Minibinder variants against MAD2B

The target was mitotic spindle assembly checkpoint protein MAD2B from Pteriomorphia.

Target sequence: MIKELNGMAESEATQIGLDIFSEFLEVAIHSILYNRELYPAGVFERRKKYNVPVQICVHPEVNQYITQVVNGISEFNSSNQLEKVALVVCNKELQPLEKFILEINKPDMAQTQQTDRYLYQLEQSLRSFLLKINMADSLLTPLPADCTWTVHATTSESAAAKRFDTNLENNFPWLEASEKETTMDNASILPLKSTTSPYINMQMYVEESKECKDS

Starting binder: GKVTPTELRTGPPPERAKKNVEAGNKLADEYMKEYLEEEGIDPKGGDQEEKEERRLRLLRILVALLDIIEDPKAPEELKREARRRIRELRRRR

Every structure and outcome here was predicted by computation, and none was measured.

1. R9→I changed a binder strand residue that lay against target H152 and A177, paired its backbone with L175 and formed a salt bridge with E181. Predicted binding was looser than for the starting design, which remained the working design. The variant could not be placed reliably; losing arginine's reach and charge may have contributed.

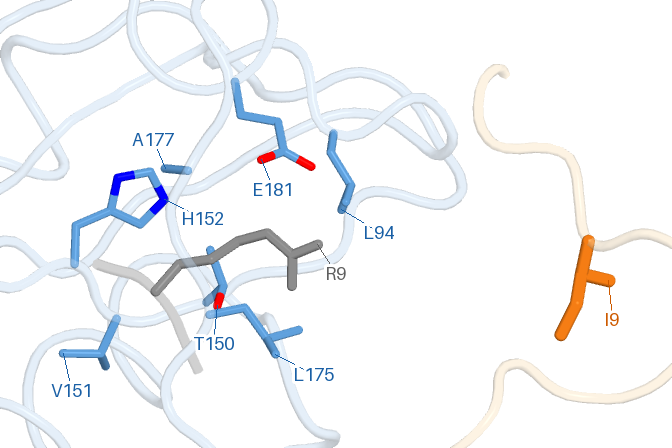
R9→I overlaid on the earlier pose, with the old side chain gray, the new one orange and target residues, including H152 and E181, blue. Only one of the repeated predictions is pictured each time, with dashes for its possible hydrogen bonds; the text counts only contacts that most of the models share.

2. P5→Q/E7→R/T10→V/P14→Y altered the strand and its flanking loops. Binder P5 had touched target E83, E7 had hydrogen-bonded to H152, T10 to Y65 and T150, and P14 had rested on E61, V62 and Y65. The set was predicted to reduce affinity. No dependable complex emerged, and no single edit could be blamed.

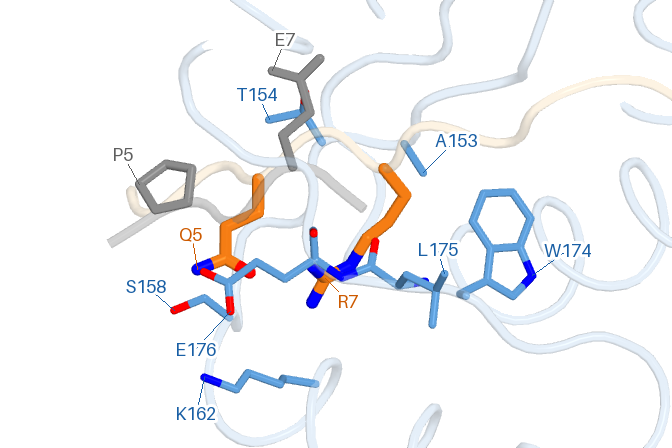
E7→R and P5→Q overlaid on the earlier pose, with target T154, W174 and E176.

3. R9→L replaced the arginine that paired with target E181. Modelled engagement faded, leaving no trustworthy pose. As isoleucine had fared similarly, a purely hydrophobic side chain probably suited this partly polar site poorly.

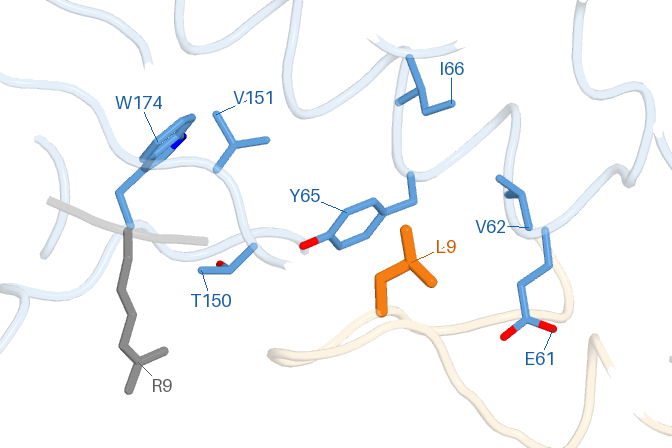
R9→L overlaid on the earlier pose, with target Y65, V151 and W174.

4. T6→N/V21→I changed a strand residue touching target T155 and E176, and a first-helix residue touching target V43. Predicted binding was far tighter, and this became the working design. Binder N6 added hydrogen bonding to T155 and contact with E157, while I21 reached across target Y39, P40, V43 and H59. Either firmer strand pairing or fuller hydrophobic packing could have explained the gain.

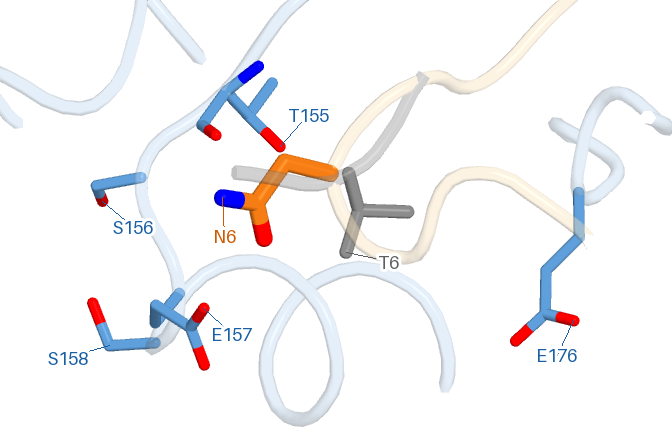
T6→N with target T155, E157 and E176.

5. R16→H/A17→Q changed two first-helix residues facing target E61, the arginine through a salt bridge and the alanine through packing. Computed affinity dropped sharply. Binder Q17 hydrogen-bonded to E61 and touched target H59, but H16 made no lasting contact, and binder P14 lost touch with E61. The neutral hydrogen bond apparently could not make up for the lost charge pair and packing.

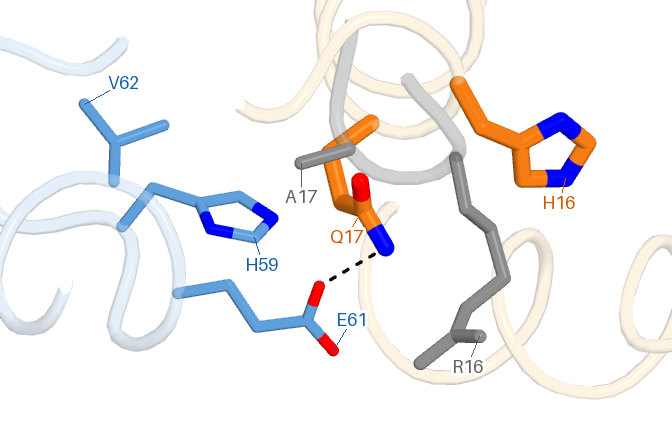
R16→H/A17→Q with target H59, E61 and V62.

6. T10→K/P13→D edited the loop after the strand. Binder T10 had hydrogen-bonded to target Y65 and V151 amid V69, F172 and W174, and P13 had lain against target Y65 and W149. Predicted engagement weakened greatly, and the binder's position became uncertain. Burying charges against these largely aromatic surfaces was plausibly costly.

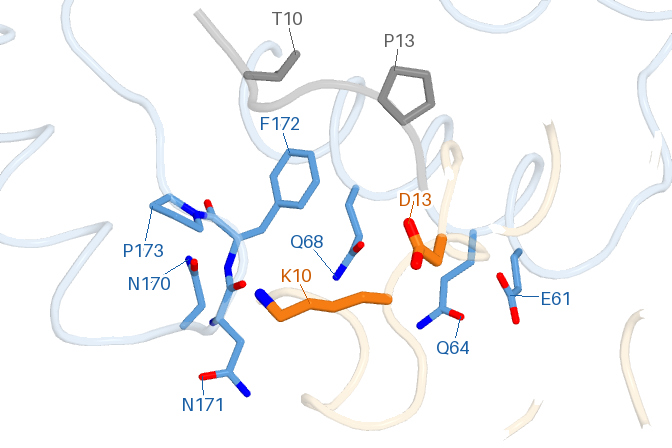
T10→K/P13→D overlaid on the earlier pose, with target E61, Q68 and F172.

7. V3→K changed a residue near the binder's N-terminus that had no persistent target contact. Binding was predicted to be on par with the working design, so the edit was not kept. K3 only grazed target E179, probably too loosely for the opposite charges to matter.

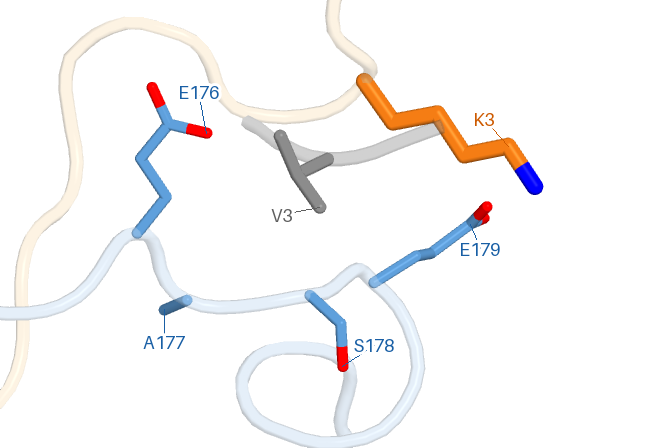
V3→K with target E176 and E179.

8. I21→L moved the branch point of the side chain nestled among target Y39, P40, V43 and H59. The edit was predicted to reduce affinity greatly. Leucine touched the same residues, so the contacts alone did not explain the loss; the patch may have been sensitive to side-chain shape.

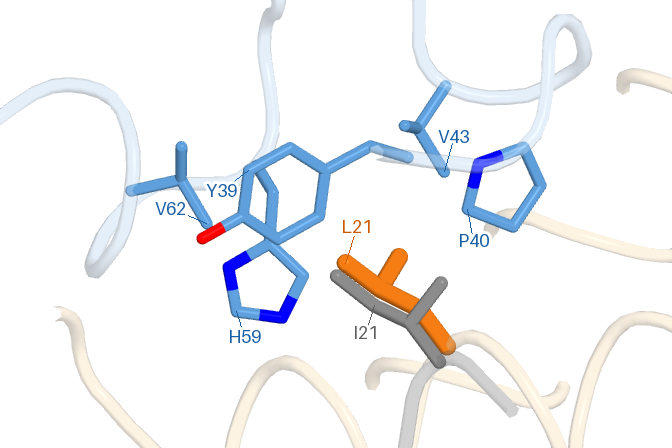
I21→L with target Y39, P40, V43 and H59.

9. V3→K/L8→K/I21→V/R60→K spanned the binder. V3 had been free, L8 had touched target F76, W174 and E176, I21 had filled the patch around target V43, and R60 had bonded to target E45 and the backbone of G42 and F44. Modelled engagement declined. K3 stayed free, K8 lost F76, V21 lost Y39, and K60 kept only the E45 salt bridge; binder R16 also lost its bridge. Several small losses may have added up.

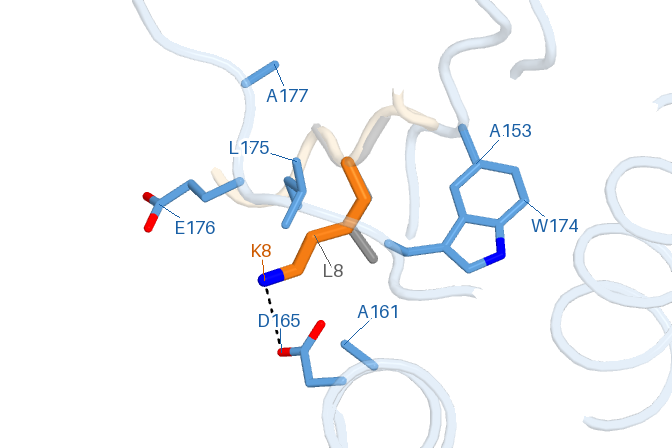
L8→K with target A153, W174 and E176.

10. I61→E put a charge on the binder's second helix, at a position with no stable target contact. Predicted binding was tighter, and the edit joined the working design. The new glutamate also stayed clear of the target, although binder L8 regained contact with target L175. The contacts offered no clear explanation, and the effect may have been indirect.

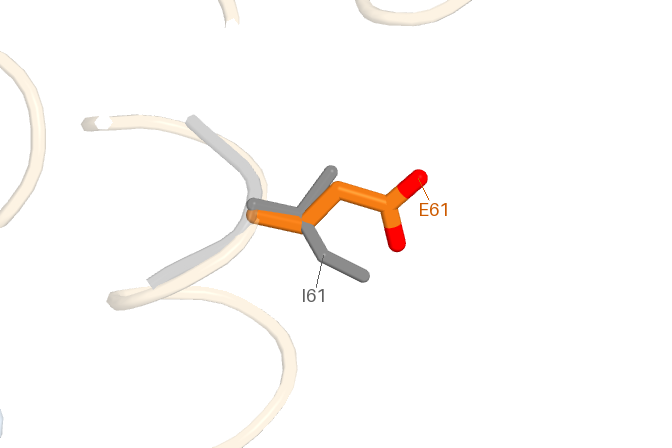
I61→E on the binder, with no target residue near enough to draw.

11. N6→Y/R9→T changed the strand residues whose backbones paired with target T155 and L175, including the arginine bridged to E181. The pair was computed to be affinity-neutral and was not kept. Y6 lay against target E157 and E176, while T9 lost the salt bridge but hydrogen-bonded to the backbone of target V151. The bridge thus seemed dispensable here, perhaps because threonine's hydroxyl or the tyrosine compensated.

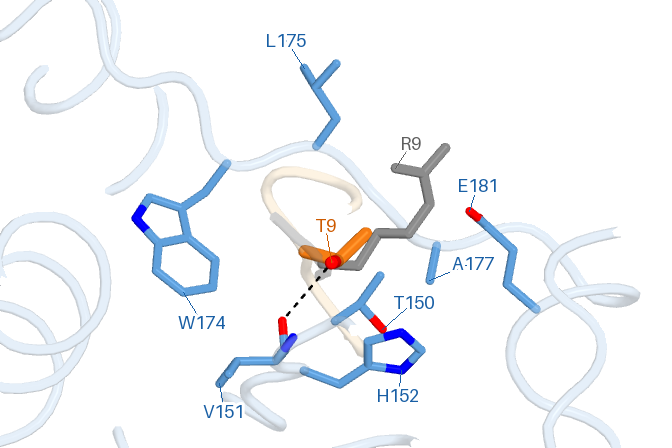
R9→T with target V151, H152 and E181.

12. N6→K/E7→Y/T10→V/L59→F edited the strand, loop and second helix. Binder N6 had paired with target T155, E7 had hydrogen-bonded to H152, T10 to Y65 and V151, and L59 had touched G42. Predicted engagement intensified, and all four edits entered the working design. K6 formed a salt bridge with target E176, Y7 lay on T154, V10 sat among V69, V151, F172 and W174, and F59 covered P40, G42 and V43. Binder L8 shifted from target W174, L175 and E176 toward A160 and F164. The added charge pair and nonpolar packing probably outweighed the lost hydrogen bonds, though no edit was tested alone.

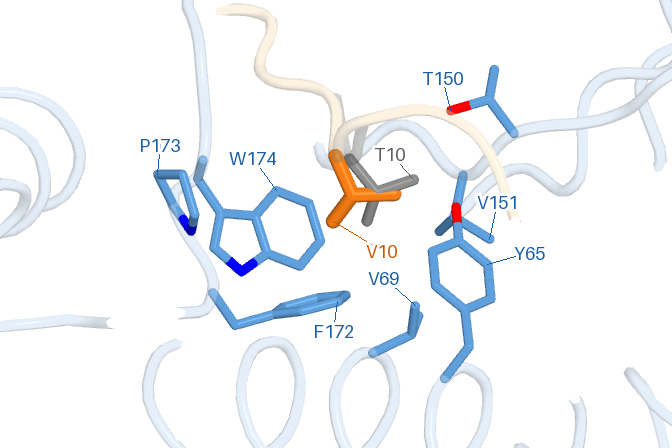
T10→V with target Y65, V69, F172 and W174.

13. Y7→R/P14→D/L56→P/R60→H replaced binder residues touching, respectively, target T154, the E61 and Y65 pair, G42, and the stretch around E45. Predicted binding was far looser, with no credible placement. Aspartate may have repelled target E61, proline may have disrupted the helix, and histidine likely lacked arginine's reach.

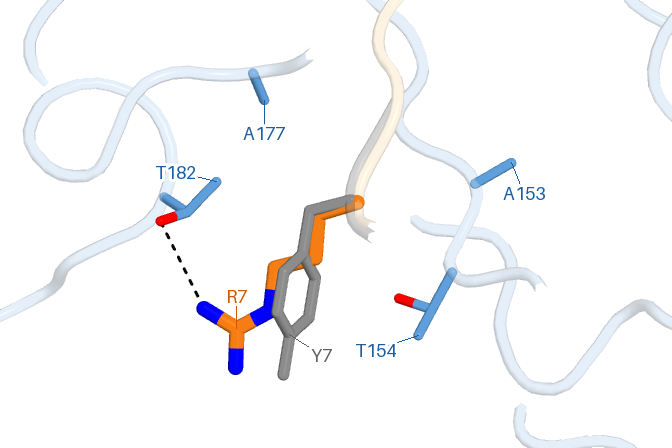
Y7→R with target T154, A177 and T182.

14. Y7→V/N25→D changed binder residues resting on target T154 and P40, respectively. Computed affinity was about unchanged, and the working design stood. V7 kept its backbone bond to target A177 and touched H152 and T182, while D25 stayed on P40. Valine suits strands, and backbone pairing may have mattered more at position 7 than an aromatic ring.

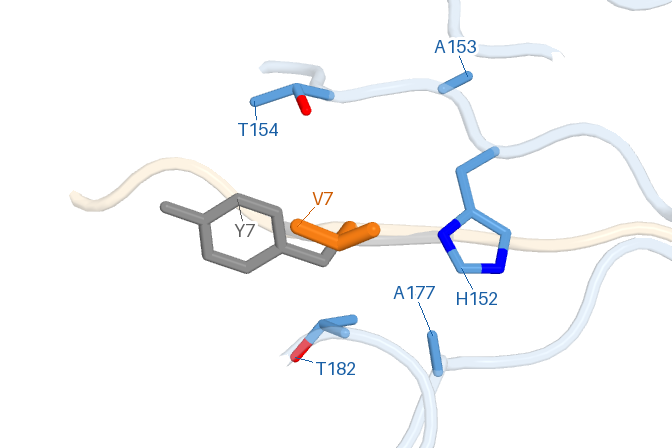
Y7→V with target H152, T154 and A177.

15. L8→A/P14→L/A17→G/I21→F altered the strand, loop and first helix. Binder L8 had touched target F76, A160 and F164, P14 and A17 had both met target E61, and I21 had occupied the patch around V43. Expected engagement fell steeply, and no reliable pose was found. Lost hydrophobic bulk at position 8, a more flexible backbone and crowding at position 21 were all possible causes.

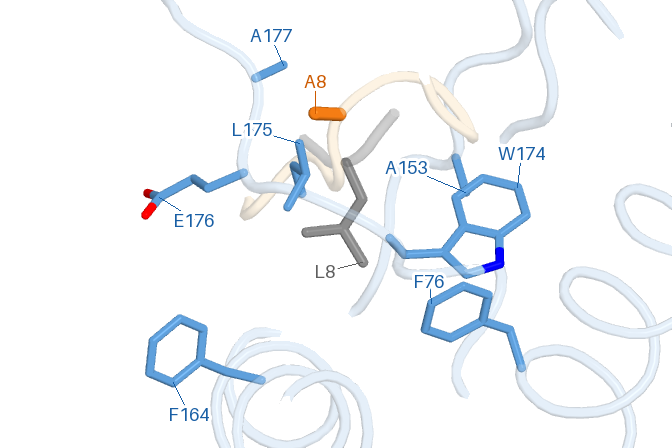
L8→A with target F76, F164 and W174.

16. Y7→P/L8→K/R9→I/F59→L changed the strand residues paired with target A177, A153 and L175, plus the ring covering target P40, G42 and V43. Binding was predicted to be much looser, and the bound arrangement was unresolved. Proline lacks a backbone NH and may have broken the pairing, while the edits at positions 8 and 9 had already appeared in lower-ranked variants.

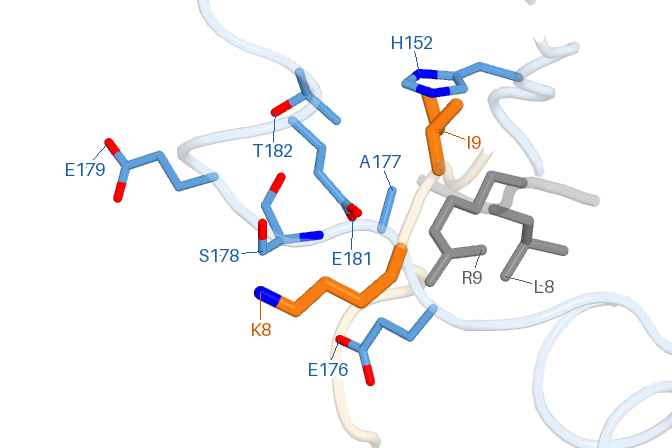
L8→K and R9→I overlaid on the earlier pose, with target H152, E176 and E181.

17. L8→A/K18→F/F59→H/R60→L edited the strand and both helices. Binder L8 had contacted target F76, A160 and F164, K18 had hydrogen-bonded to the C147 backbone, and F59 and R60 had gripped the target between P40 and E45. Computed affinity was greatly reduced. A8 kept its backbone bond but packed only against F164, and F18 traded its hydrogen bond for contact with target Y39. The new histidine lost target V43, and L60 touched V43 and V58 without arginine's polar bonds. Thinner packing and lost polar anchors probably shared the blame.

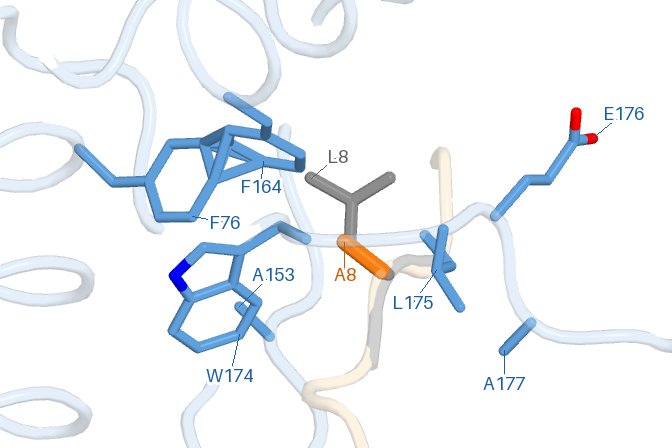
L8→A with target F76, A153 and F164.

The best design overall came from trial 12 and carried T6→K/E7→Y/T10→V/V21→I/L59→F/I61→E relative to the start. Its predicted binding was far stronger than the starting design's, and its interface was modelled with confidence.

Final binder: GKVTPKYLRVGPPPERAKKNIEAGNKLADEYMKEYLEEEGIDPKGGDQEEKEERRLRLFRELVALLDIIEDPKAPEELKREARRRIRELRRRR

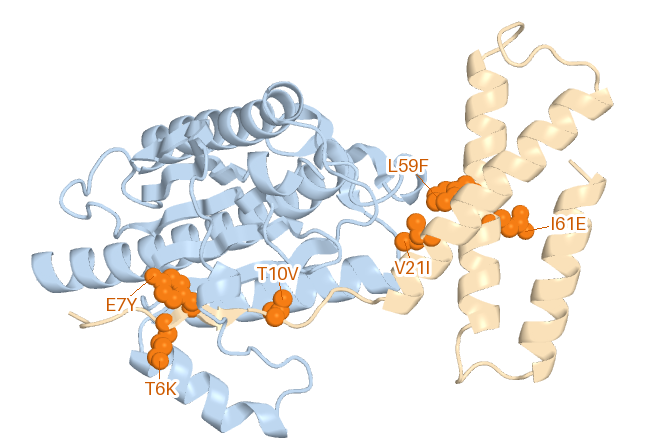
The final complex, with the target pale blue, the binder pale orange and side chains that differ from the start as orange spheres.

The predictions favored a binder whose residues 6 to 10 paired backbones with target T155, A177, A153, L175 and V151. Along that stretch they favored leucine at 8 against target F76 and F164, arginine at 9 near E181, and a compact branched residue at 10 beside F172 and W174. Positions 6 and 7 were more tolerant, with lysine at 6 able to reach target E176. The best designs also kept prolines at 13 and 14 against target Y65, and arginine at 16 opposite target E61.

Around target Y39 to E45, the predictions favored isoleucine at binder position 21, phenylalanine at 59 and arginine at 60, though the last two were judged only in combined edits. Glutamate at binder position 61 helped without a direct contact. Single edits argued against isoleucine or leucine at 9 and leucine at 21. Combined edits suggested, less firmly, avoiding charges at 8, 10, 13 and 14, alanine at 8, proline within the strand or second helix, and replacement of R16 or R60.